# Nanobody edits against a DUF4926 domain-containing protein

The target is a DUF4926 domain-containing protein from *Williamsia* sp. Leaf354, and the binder is a nanobody.

Target sequence: MRDRIAEHDTVRLTAGIEKLGIPAGSLAVVLAIYTSPREGYEVEVVDDTGETLFQGVVGRGDLEIVKRSSPNG

Starting nanobody, the first baseline: QVQLQESGGGLVAAGGSLRLSCAASGNIDDFVALGWYRQAPGKERELVASISRSGRTIYADSVKGRFTISRDNAKNTVYLAMASLKPEDTAVYYCAAADLSAPIIPFGDEDDYDYWGQGTQVTVSS

The two are predicted to dock like this:
């Protein structure tokens, strides 16, 4: 079973987003989690300088947890 | 089907202010993003601003510091406050909304916005 993602976790976009030039394995931060009308994860991908490369909603299957923001999250 | 209706456009002198409103027939809490786009004569439609369900905003560089997007969920309305208007801001302004209908929804890509209003004209005279 995959672990539950929490807000402010650092995650990886496992397959990336080809149409937007976001490579597989790109790091992102979870900004919000939606459960209605269905599950969705608002994330932000930034470059090395902190510039936003992508902001949008992705699915749980697009993400892998890299670093939790909370010890019990 | 969700309907979006813009209002608040008009003629205004350069340096002036306007506030656009976009009323939704559905519950705007259900959208993951709401946005304003504009199209000037002879130009492609471009993002002006977007606001996510979590309140995160994106602004076009040309409007940063002058325009503010906001939302009022109780009124099912999204707003665009425009200040320090320039003749270059003259365009038809469109309200748009994205629901959670696709597996990936970028907030800056007009192709991923599902619902669009008819537009409201903003004309800035010099």
């Amino acid at each position: 079973m995959r672990d539950r993602i929490a807000e402010h976790d650092t995650v990886r976009l496992t397959a990336g987003i080809e149409k937007l030039g976001i490579p597989a394995g790109s790091l992102a931060v979870v900004l919000a989690i939606y459960t209605s009308p269905r599950e969705g994860y608002e994330v932000e991908v930034v470059d090395d300088t902190g510039e936003t490369l992508f902001q949008g909603v992705v699915g749980r299957g697009d993400l892998e947890i890299v670093k939790r923001s909370s010890p019990n999250g | 089907q969700v309907q979006l209706q813009e209002s608040g456009g008009g003629l205004v002198a350069a340096g002036g202010s306007l506030r656009l409103s976009c009323a939704a027939s559905g519950n705007i809490d259900d959208f993951v993003a709401l946005g304003w786009y504009r199209q000037a004569p002879g130009k492609e439609r471009e993002l002006v601003a977007s606001i996510s369900r979590s309140g995160r905003t994106i602004y076009a560089d040309s409007v940063k510091g002058r325009f503010t997007i906001s939302r009022d969920n109780a009124k099912n309305t999204v707003y665009l406050a425009m200040a320090s208007l320039k003749p270059e801001d003259t365009a038809v302004y469109y309200c748009a909304a994205a629901d959670l209908s696709a597996p990936i929804i970028p907030f800056g890509d007009e192709d991923d916005y599902d619902y669009w209003g008819q537009g409201t004209q903003v004309t800035v005279s010099s």

Every structure described here, and every gain, loss or tie, is a computed estimate; none has been measured.

## 1. Methionine in place of Gly108

Gly108 of the nanobody, numbered sequentially along the chain, lies in CDR3. It has no side chain beyond a hydrogen and makes no steady contact with the target. The edit puts a long, flexible, nonpolar side chain there.

The calculation strongly favors this design, which becomes the baseline. Met108 now lies against the target's Phe54 and Gln55, and the likely reason is that a nonpolar surface is covered where glycine offered nothing. One blemish appears elsewhere: the nanobody's Asp61 comes close to the target's Glu51, and the two carry like charges.

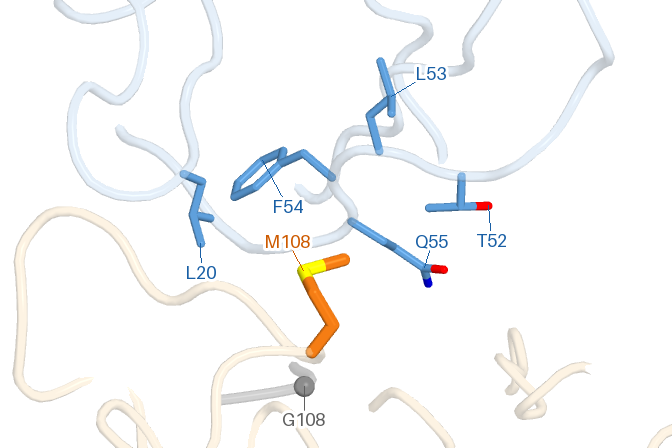
Methionine in place of Gly108, near target residues Leu20, Thr52, Leu53, Phe54 and Gln55; the old residue is gray, the new one orange and the target blue. Each close-up shows one of several predicted models, with close polar atoms joined by dashes; the text follows the consensus of the predictions, so the two can differ.

## 2. Tyrosine in place of Ile104

Ile104, also in CDR3, rests on the target's Ile17, Phe54, Val58 and Asp62 in the baseline. The edit exchanges a compact aliphatic side chain for a larger aromatic one with a hydroxyl group.

This design scores far below the baseline, which stays as it was. Tyr104 still touches Ile17, Phe54 and Val58 but no longer Asp62, and the neighboring Met108 loses Gln55. The larger ring may disturb its surroundings in this version of the loop, though the few lost contacts don't fully account for so large a drop.

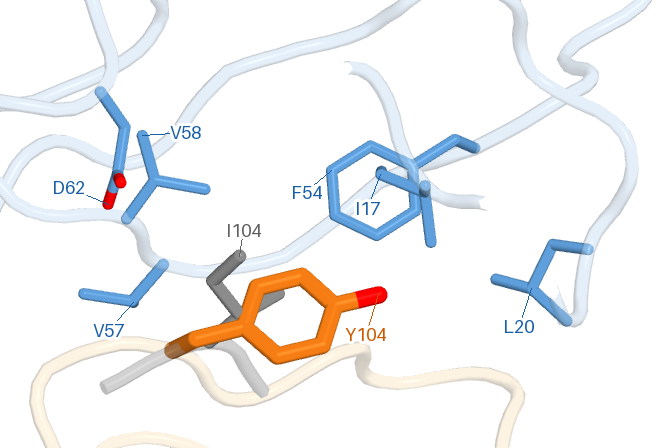
Tyrosine in place of Ile104, near target residues Ile17, Phe54, Val58 and Asp62.

## 3. Phenylalanine in place of Arg53

Arg53 in CDR2 does two jobs: it packs against the target's Tyr34, and its side chain hydrogen-bonds to the backbone of Ser36. Phenylalanine can do the first but not the second.

The design is predicted to bind much more weakly, so the baseline is kept. Phe53 does stack up against Tyr34, but the hydrogen bond to Ser36 is gone, as is the one from the backbone of the nanobody's Ser54 to Tyr34. The probable cause is the loss of polar contacts that an aromatic ring can't replace.

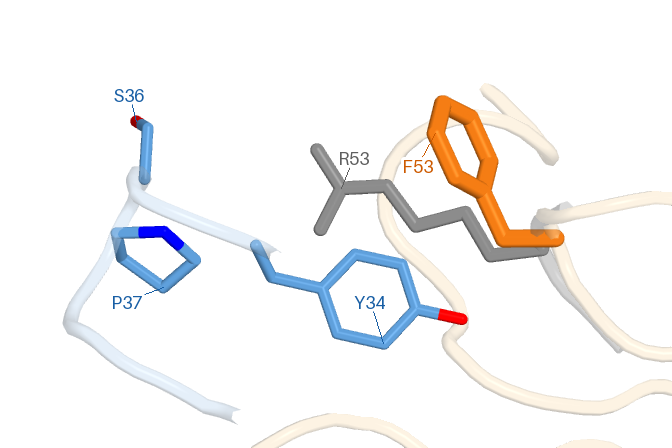
Phenylalanine in place of Arg53, near target residues Tyr34, Ser36 and Pro37.

## 4. Leucine in place of Arg56 and Ala102, lysine in place of Phe107

Three edits arrive together. Arg56 in CDR2 packs on the target's Leu31 and forms a salt bridge with Glu44. Ala102 in CDR3 hydrogen-bonds through its backbone to Arg38. Phe107, also in CDR3, covers Glu42, Gln55, Gly56 and Val57, and its backbone pairs with that of Gln55.

The calculation disfavors the combination by a wide margin, and the baseline holds. The complex isn't modelled reliably enough for new contacts to be read. Putting a charged lysine where an aromatic ring covered the target is a plausible source of trouble, but the three effects can't be separated.

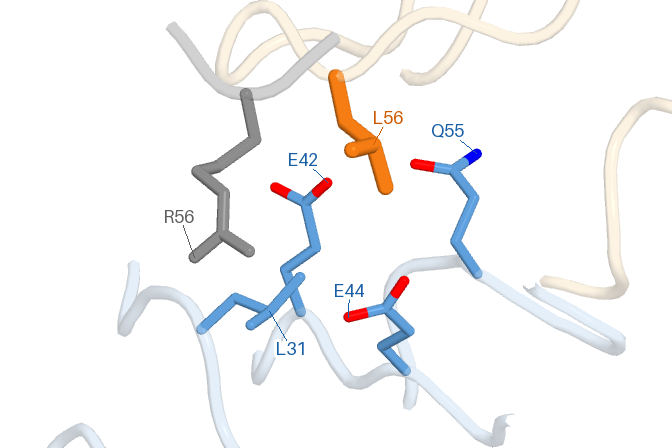
Leucine in place of Arg56, near target residues Leu31, Glu42, Glu44 and Gln55.

## 5. Serine in place of Leu100

Leu100 in CDR3 packs against the target's Pro37, Arg38 and Val57, while its backbone hydrogen-bonds to Arg38. Serine is smaller and polar.

With this edit the design scores far below the baseline, which is retained. Ser100 keeps only Pro37; the contacts with Arg38 and Val57 disappear, along with the backbone hydrogen bond. The side chain is probably too small and too polar to cover this patch.

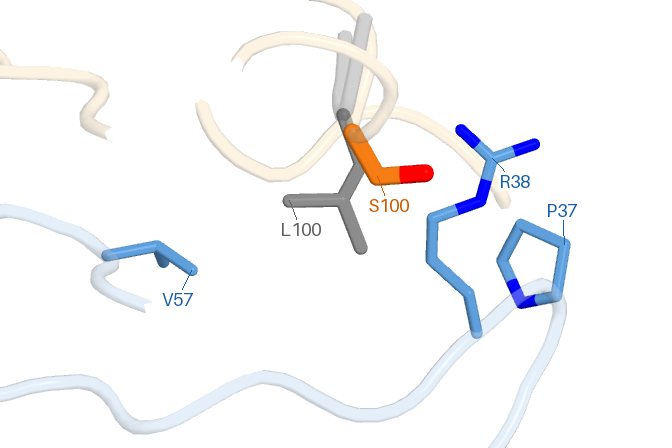
Serine in place of Leu100, near target residues Pro37, Arg38 and Val57.

## 6. Isoleucine in place of Leu100

The same baseline leucine, with its packing on Pro37, Arg38 and Val57 and its backbone bond to Arg38, is now exchanged for its isomer. Size and greasiness barely change; only the branching differs.

This design is predicted to bind more weakly, though the loss is smaller than with serine, and the baseline doesn't move. Ile100 keeps every one of leucine's listed contacts. The contacts therefore don't explain the result, and a slightly poorer fit of the branched side chain is only a guess.

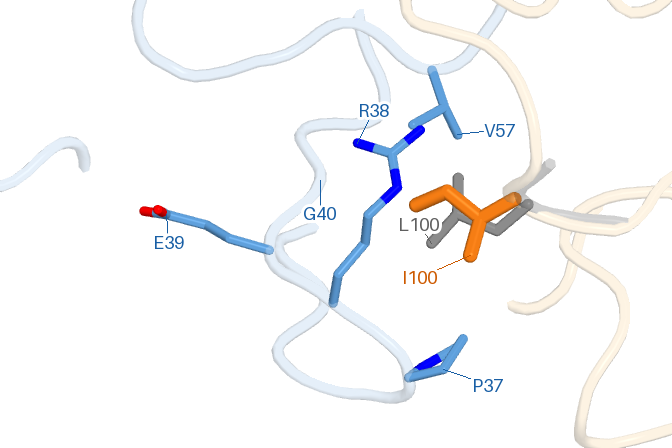
Isoleucine in place of Leu100, near target residues Pro37, Arg38, Glu39, Gly40 and Val57.

## 7. Glutamine in place of Arg53, leucine in place of Ser54, glutamate in place of Phe107

Arg53 brings its packing on Tyr34 and its hydrogen bond to the backbone of Ser36. Next to it, Ser54 hydrogen-bonds to Tyr34 through its backbone and also bonds to Glu42. Phe107 covers Glu42, Gln55, Gly56 and Val57.

Taken together, these edits are heavily disfavored by the calculation, leaving the baseline in place. Again no dependable picture of the new contacts emerges. A negative glutamate at position 107 would sit near the target's own Glu42, so charge repulsion may contribute, but no single edit can be blamed.

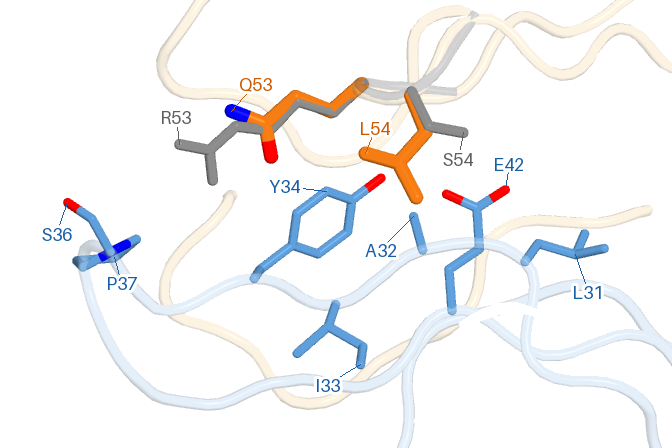
Leucine in place of Ser54 and glutamine in place of Arg53, laid onto the earlier design's pose, near target residues Tyr34, Ser36 and Glu42.

## 8. Proline in place of Val32

Val32 is the CDR1 contribution to the interface, packing against the target's Tyr34 and Val57. Proline is also nonpolar but has a more rigid backbone.

The design scores below the baseline, which is unchanged. Pro32 still reaches both Tyr34 and Val57, yet the backbone hydrogen bond from Ser54 to Tyr34 is lost. Proline's rigidity may shift the nearby loops slightly, which would fit a loss that appears away from the edited residue.

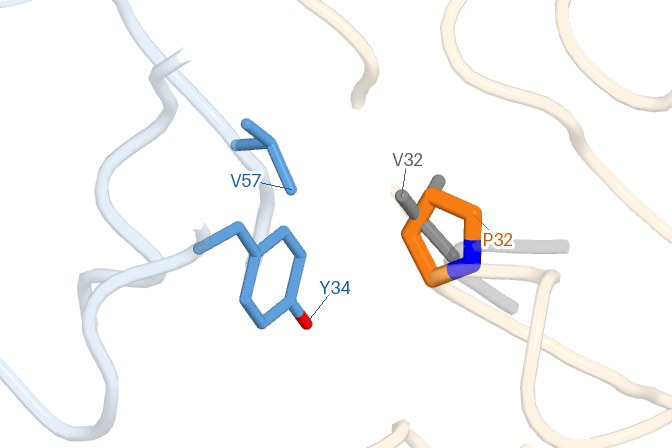
Proline in place of Val32, near target residues Tyr34 and Val57.

## 9. Phenylalanine in place of Met108

Position 108 comes up again, now occupied by the methionine that packs on Phe54 and Gln55. The edit keeps the side chain nonpolar but makes it a stiff aromatic ring.

It is predicted to bind far more weakly, and the baseline keeps its methionine. Phe108 touches Leu53 and Phe54 and gives up Gln55. One contact is traded for another, so the count says little; a flexible side chain may simply fit this spot better than a bulky ring.

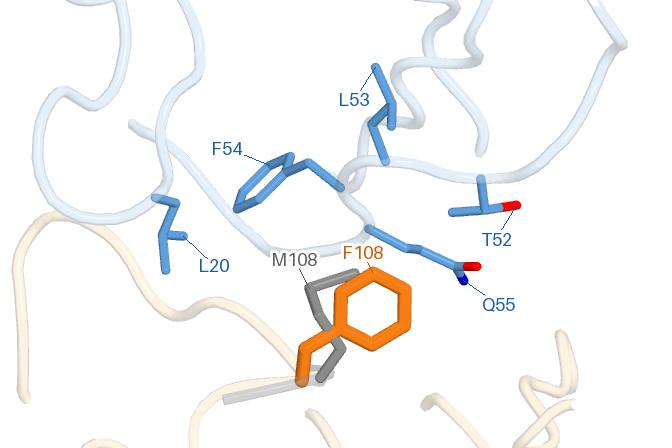
Phenylalanine in place of Met108, near target residues Leu53, Phe54 and Gln55.

## 10. Valine in place of Leu100

Leu100 still packs on Pro37, Arg38 and Val57 and still holds Arg38 through its backbone. Valine is nonpolar too, but shorter.

The calculation disfavors the design strongly, and the baseline remains. Val100 keeps Pro37 and the backbone hydrogen bond to Arg38, but no longer packs on Arg38 or Val57. The shorter side chain probably leaves part of the patch uncovered.

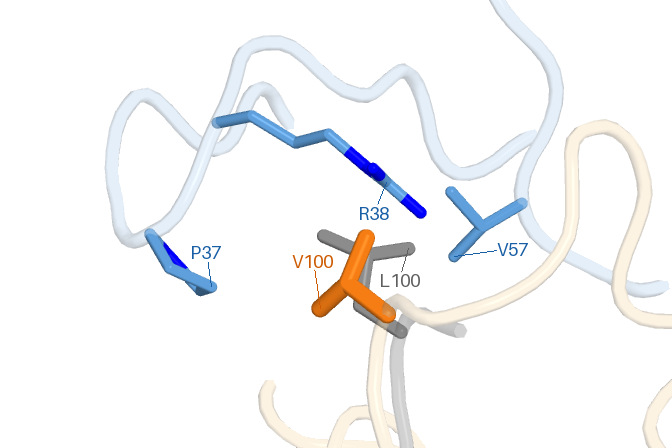
Valine in place of Leu100, near target residues Pro37, Arg38 and Val57.

## 11. Glycine in place of Leu100

This edit removes the side chain at position 100 altogether, and with it leucine's means of packing on Pro37, Arg38 and Val57.

Far weaker binding is predicted, so the baseline stands. Gly100 keeps only a marginal contact with Arg38, and Met108 loses Gln55 as well. The simplest reading is that this position needs a sizeable nonpolar side chain.

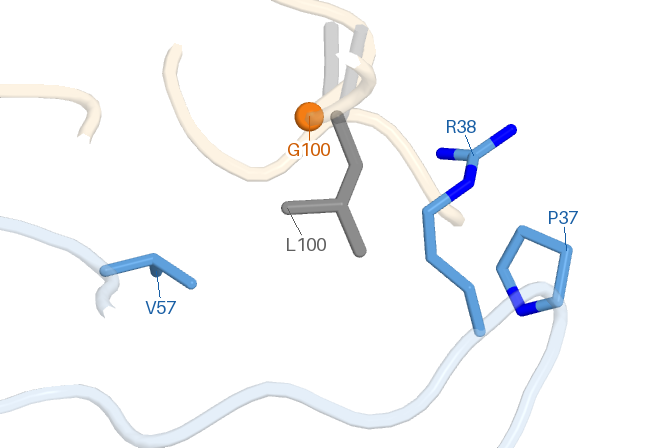
Glycine in place of Leu100, near target residues Pro37, Arg38 and Val57.

## 12. Glycine in place of Ala102

Ala102 meets the target through its backbone, which hydrogen-bonds to Arg38. The edit takes away only a methyl group.

The design scores level with the baseline, which is kept. Gly102 makes the same backbone hydrogen bond, while Ile104 loses its contact with Asp62. Since the backbone does the work here, losing the small side chain would be expected to matter little.

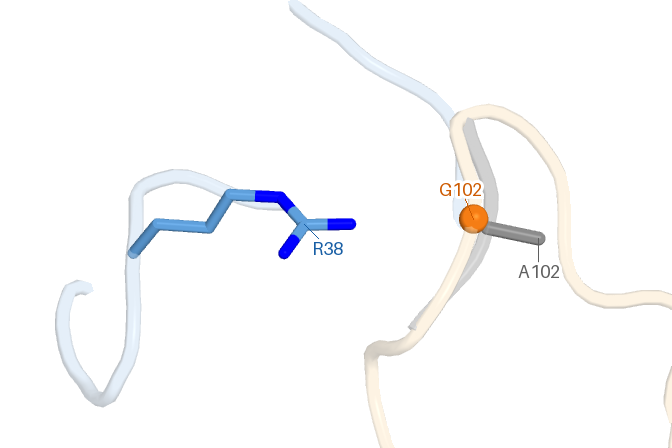
Glycine in place of Ala102, near target residue Arg38.

## 13. Isoleucine in place of Arg53

Arg53, with its packing on Tyr34 and its side-chain hydrogen bond to the backbone of Ser36, now gives way to an aliphatic residue.

This design falls far below the baseline, which carries on unaltered. Ile53 packs on Tyr34, but the bond to Ser36 is lost, and so is Ser54's backbone bond to Tyr34. As with phenylalanine, a nonpolar side chain likely fails because it can't supply the polar contact.

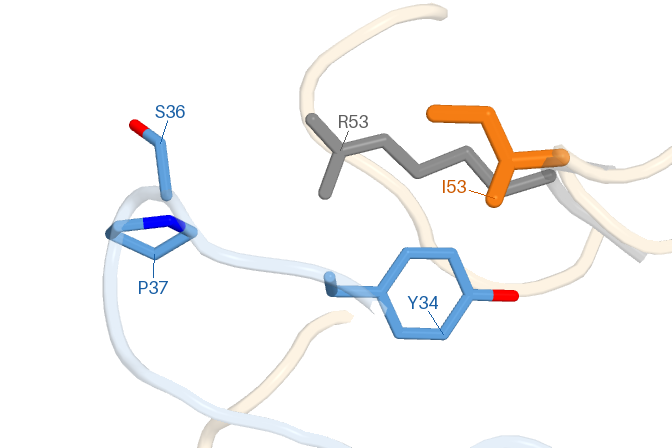
Isoleucine in place of Arg53, near target residues Tyr34, Ser36 and Pro37.

## 14. Methionine in place of Leu100, serine in place of Ile105, leucine in place of Phe107

Leu100 covers Pro37, Arg38 and Val57. Ile105 pairs with Val57, backbone to backbone. Phe107 spreads over Glu42, Gln55, Gly56 and Val57 and pairs with the backbone of Gln55.

The trio is predicted to bind much more weakly, and the baseline survives. Met100 loses Val57, Ser105 keeps its backbone pairing, and Leu107 retains only its packing on Gln55. Met108 also loses both Phe54 and Gln55. Reduced nonpolar cover is a reasonable explanation, but the share of each edit is unknown.

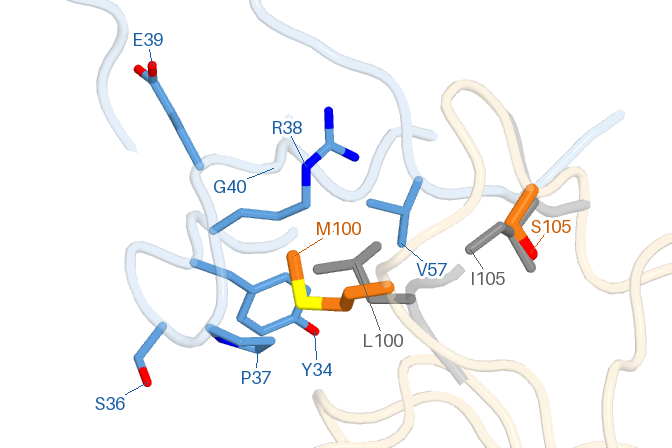
Methionine in place of Leu100 and serine in place of Ile105, near target residues Pro37, Arg38 and Val57.

## 15. Phenylalanine in place of Leu100

At position 100, where leucine packs on Pro37, Arg38 and Val57 and bonds to Arg38 through its backbone, the edit introduces a larger, aromatic side chain.

The calculation favors this design, and it becomes the baseline. Phe100 packs on Tyr34, Pro37 and Arg38, although the contact with Val57 and the backbone hydrogen bond are absent from this model. The gain may come from the broad ring reaching the aromatic Tyr34.

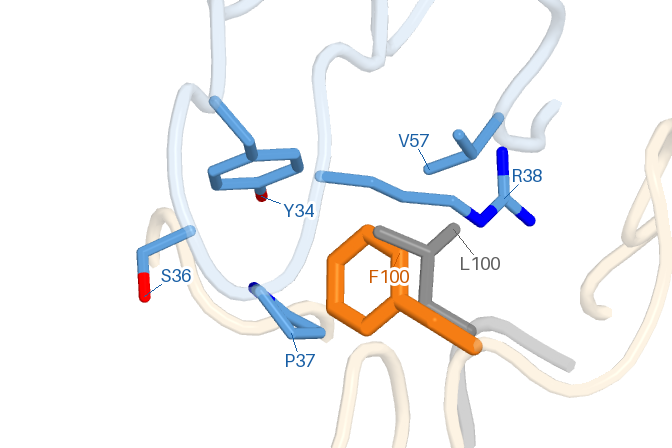
Phenylalanine in place of Leu100, near target residues Tyr34, Pro37, Arg38 and Val57.

## 16. Glutamine in place of Arg56, tyrosine in place of Ile104, aspartate in place of Pro106

In the current baseline, Arg56 packs on Leu31 and its side chain hydrogen-bonds to that residue's backbone. Ile104 touches Val58 and Asp62, and Pro106 in CDR3 packs on Leu20 and Phe54.

Together the edits score above the baseline and replace it. Gln56 packs on Leu31 and Glu42, Tyr104 spreads over Ile17, Lys19, Phe54 and Val58, and Asp106 keeps Phe54 only. Elsewhere, Ala102 loses its backbone bond to Arg38, and Met108 exchanges Gln55 for Thr52. Tyrosine's wider contact is a possible source of the gain, but nothing here isolates it.

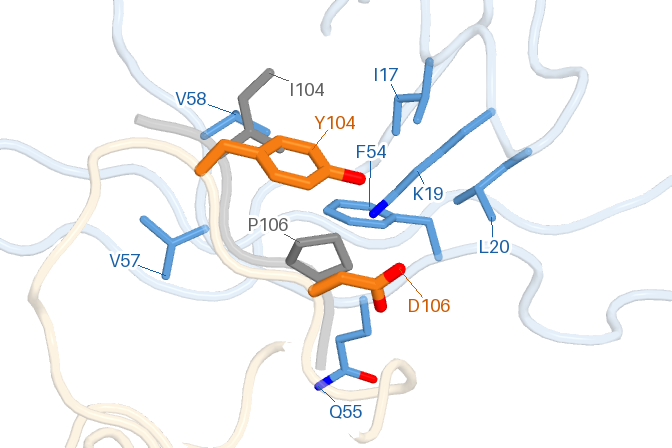
Tyrosine in place of Ile104 and aspartate in place of Pro106, near target residues Ile17, Lys19, Leu20, Phe54 and Val58.

## 17. Leucine in place of Asp106

Asp106, new to the baseline, touches only Phe54. Leucine trades its negative charge for a nonpolar side chain.

The design is predicted to bind far more weakly, so the baseline keeps its aspartate. Leu106 actually gains packing, reaching Ile17, Lys19, Leu20 and Phe54. Meanwhile Phe100 loses Tyr34, Tyr104 loses Phe54 and Met108 loses Thr52. Leucine may be crowding out its neighbors, so that its own contacts come at their expense.

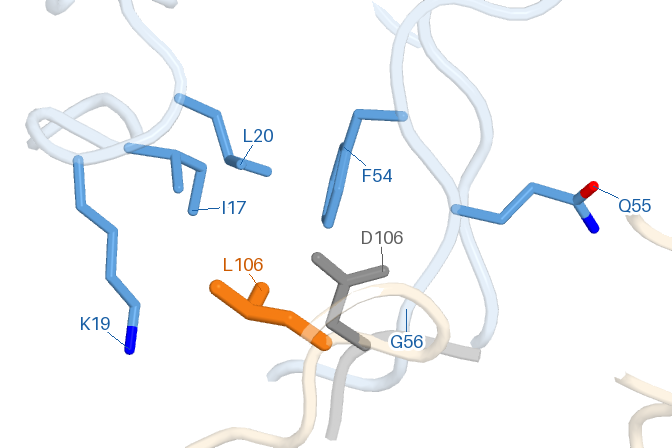
Leucine in place of Asp106, near target residues Ile17, Lys19, Leu20 and Phe54.

## The best design

The overall best is design 16, which combines Met108, Phe100, Gln56, Tyr104 and Asp106. It scores far above the starting nanobody, and its interface is modelled with confidence.

Final nanobody sequence: QVQLQESGGGLVAAGGSLRLSCAASGNIDDFVALGWYRQAPGKERELVASISRSGQTIYADSVKGRFTISRDNAKNTVYLAMASLKPEDTAVYYCAAADFSAPYIDFMDEDDYDYWGQGTQVTVSS

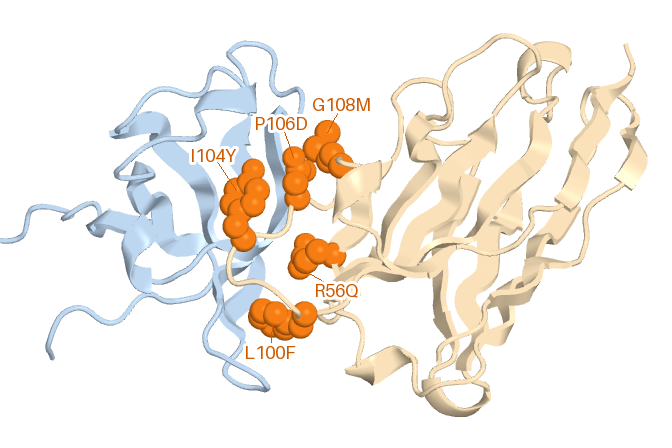
The whole final complex, with the target pale blue, the nanobody pale orange and the side chains that differ from the start shown as orange spheres.

## What this target wants from a binder

The predictions favor a nonpolar CDR3 surface framed by polar contacts from CDR2. Position 100 faces the target's Tyr34, Pro37, Arg38 and Val57 and wants a large nonpolar side chain: phenylalanine does best, leucine next, then isoleucine, while valine, serine and glycine fall far behind. Position 108, beside Phe54, favors flexible methionine over both glycine and phenylalanine.

Position 53 calls for arginine, which packs on Tyr34 and hydrogen-bonds to the backbone of Ser36; phenylalanine and isoleucine manage only the packing. Nearby, Ser52 and Ser54 bond to Glu42 in the final model, though neither has been tested alone. Valine is preferred to proline at position 32, and position 102 accepts alanine or glycine equally.

Other lessons are less certain. Tyrosine at 104 is disfavored alone in an earlier baseline but belongs to the favored trio with Gln56 and Asp106, so its value may depend on its surroundings. At 106, aspartate clearly outscores leucine in the final setting, but its merit over proline is not isolated. Phe107 covers much of the target's surface, and every combination that replaces it does badly, yet never as a single edit.

The things to avoid are small or polar residues at 100, purely nonpolar ones at 53, and added bulk that costs neighboring residues their contacts.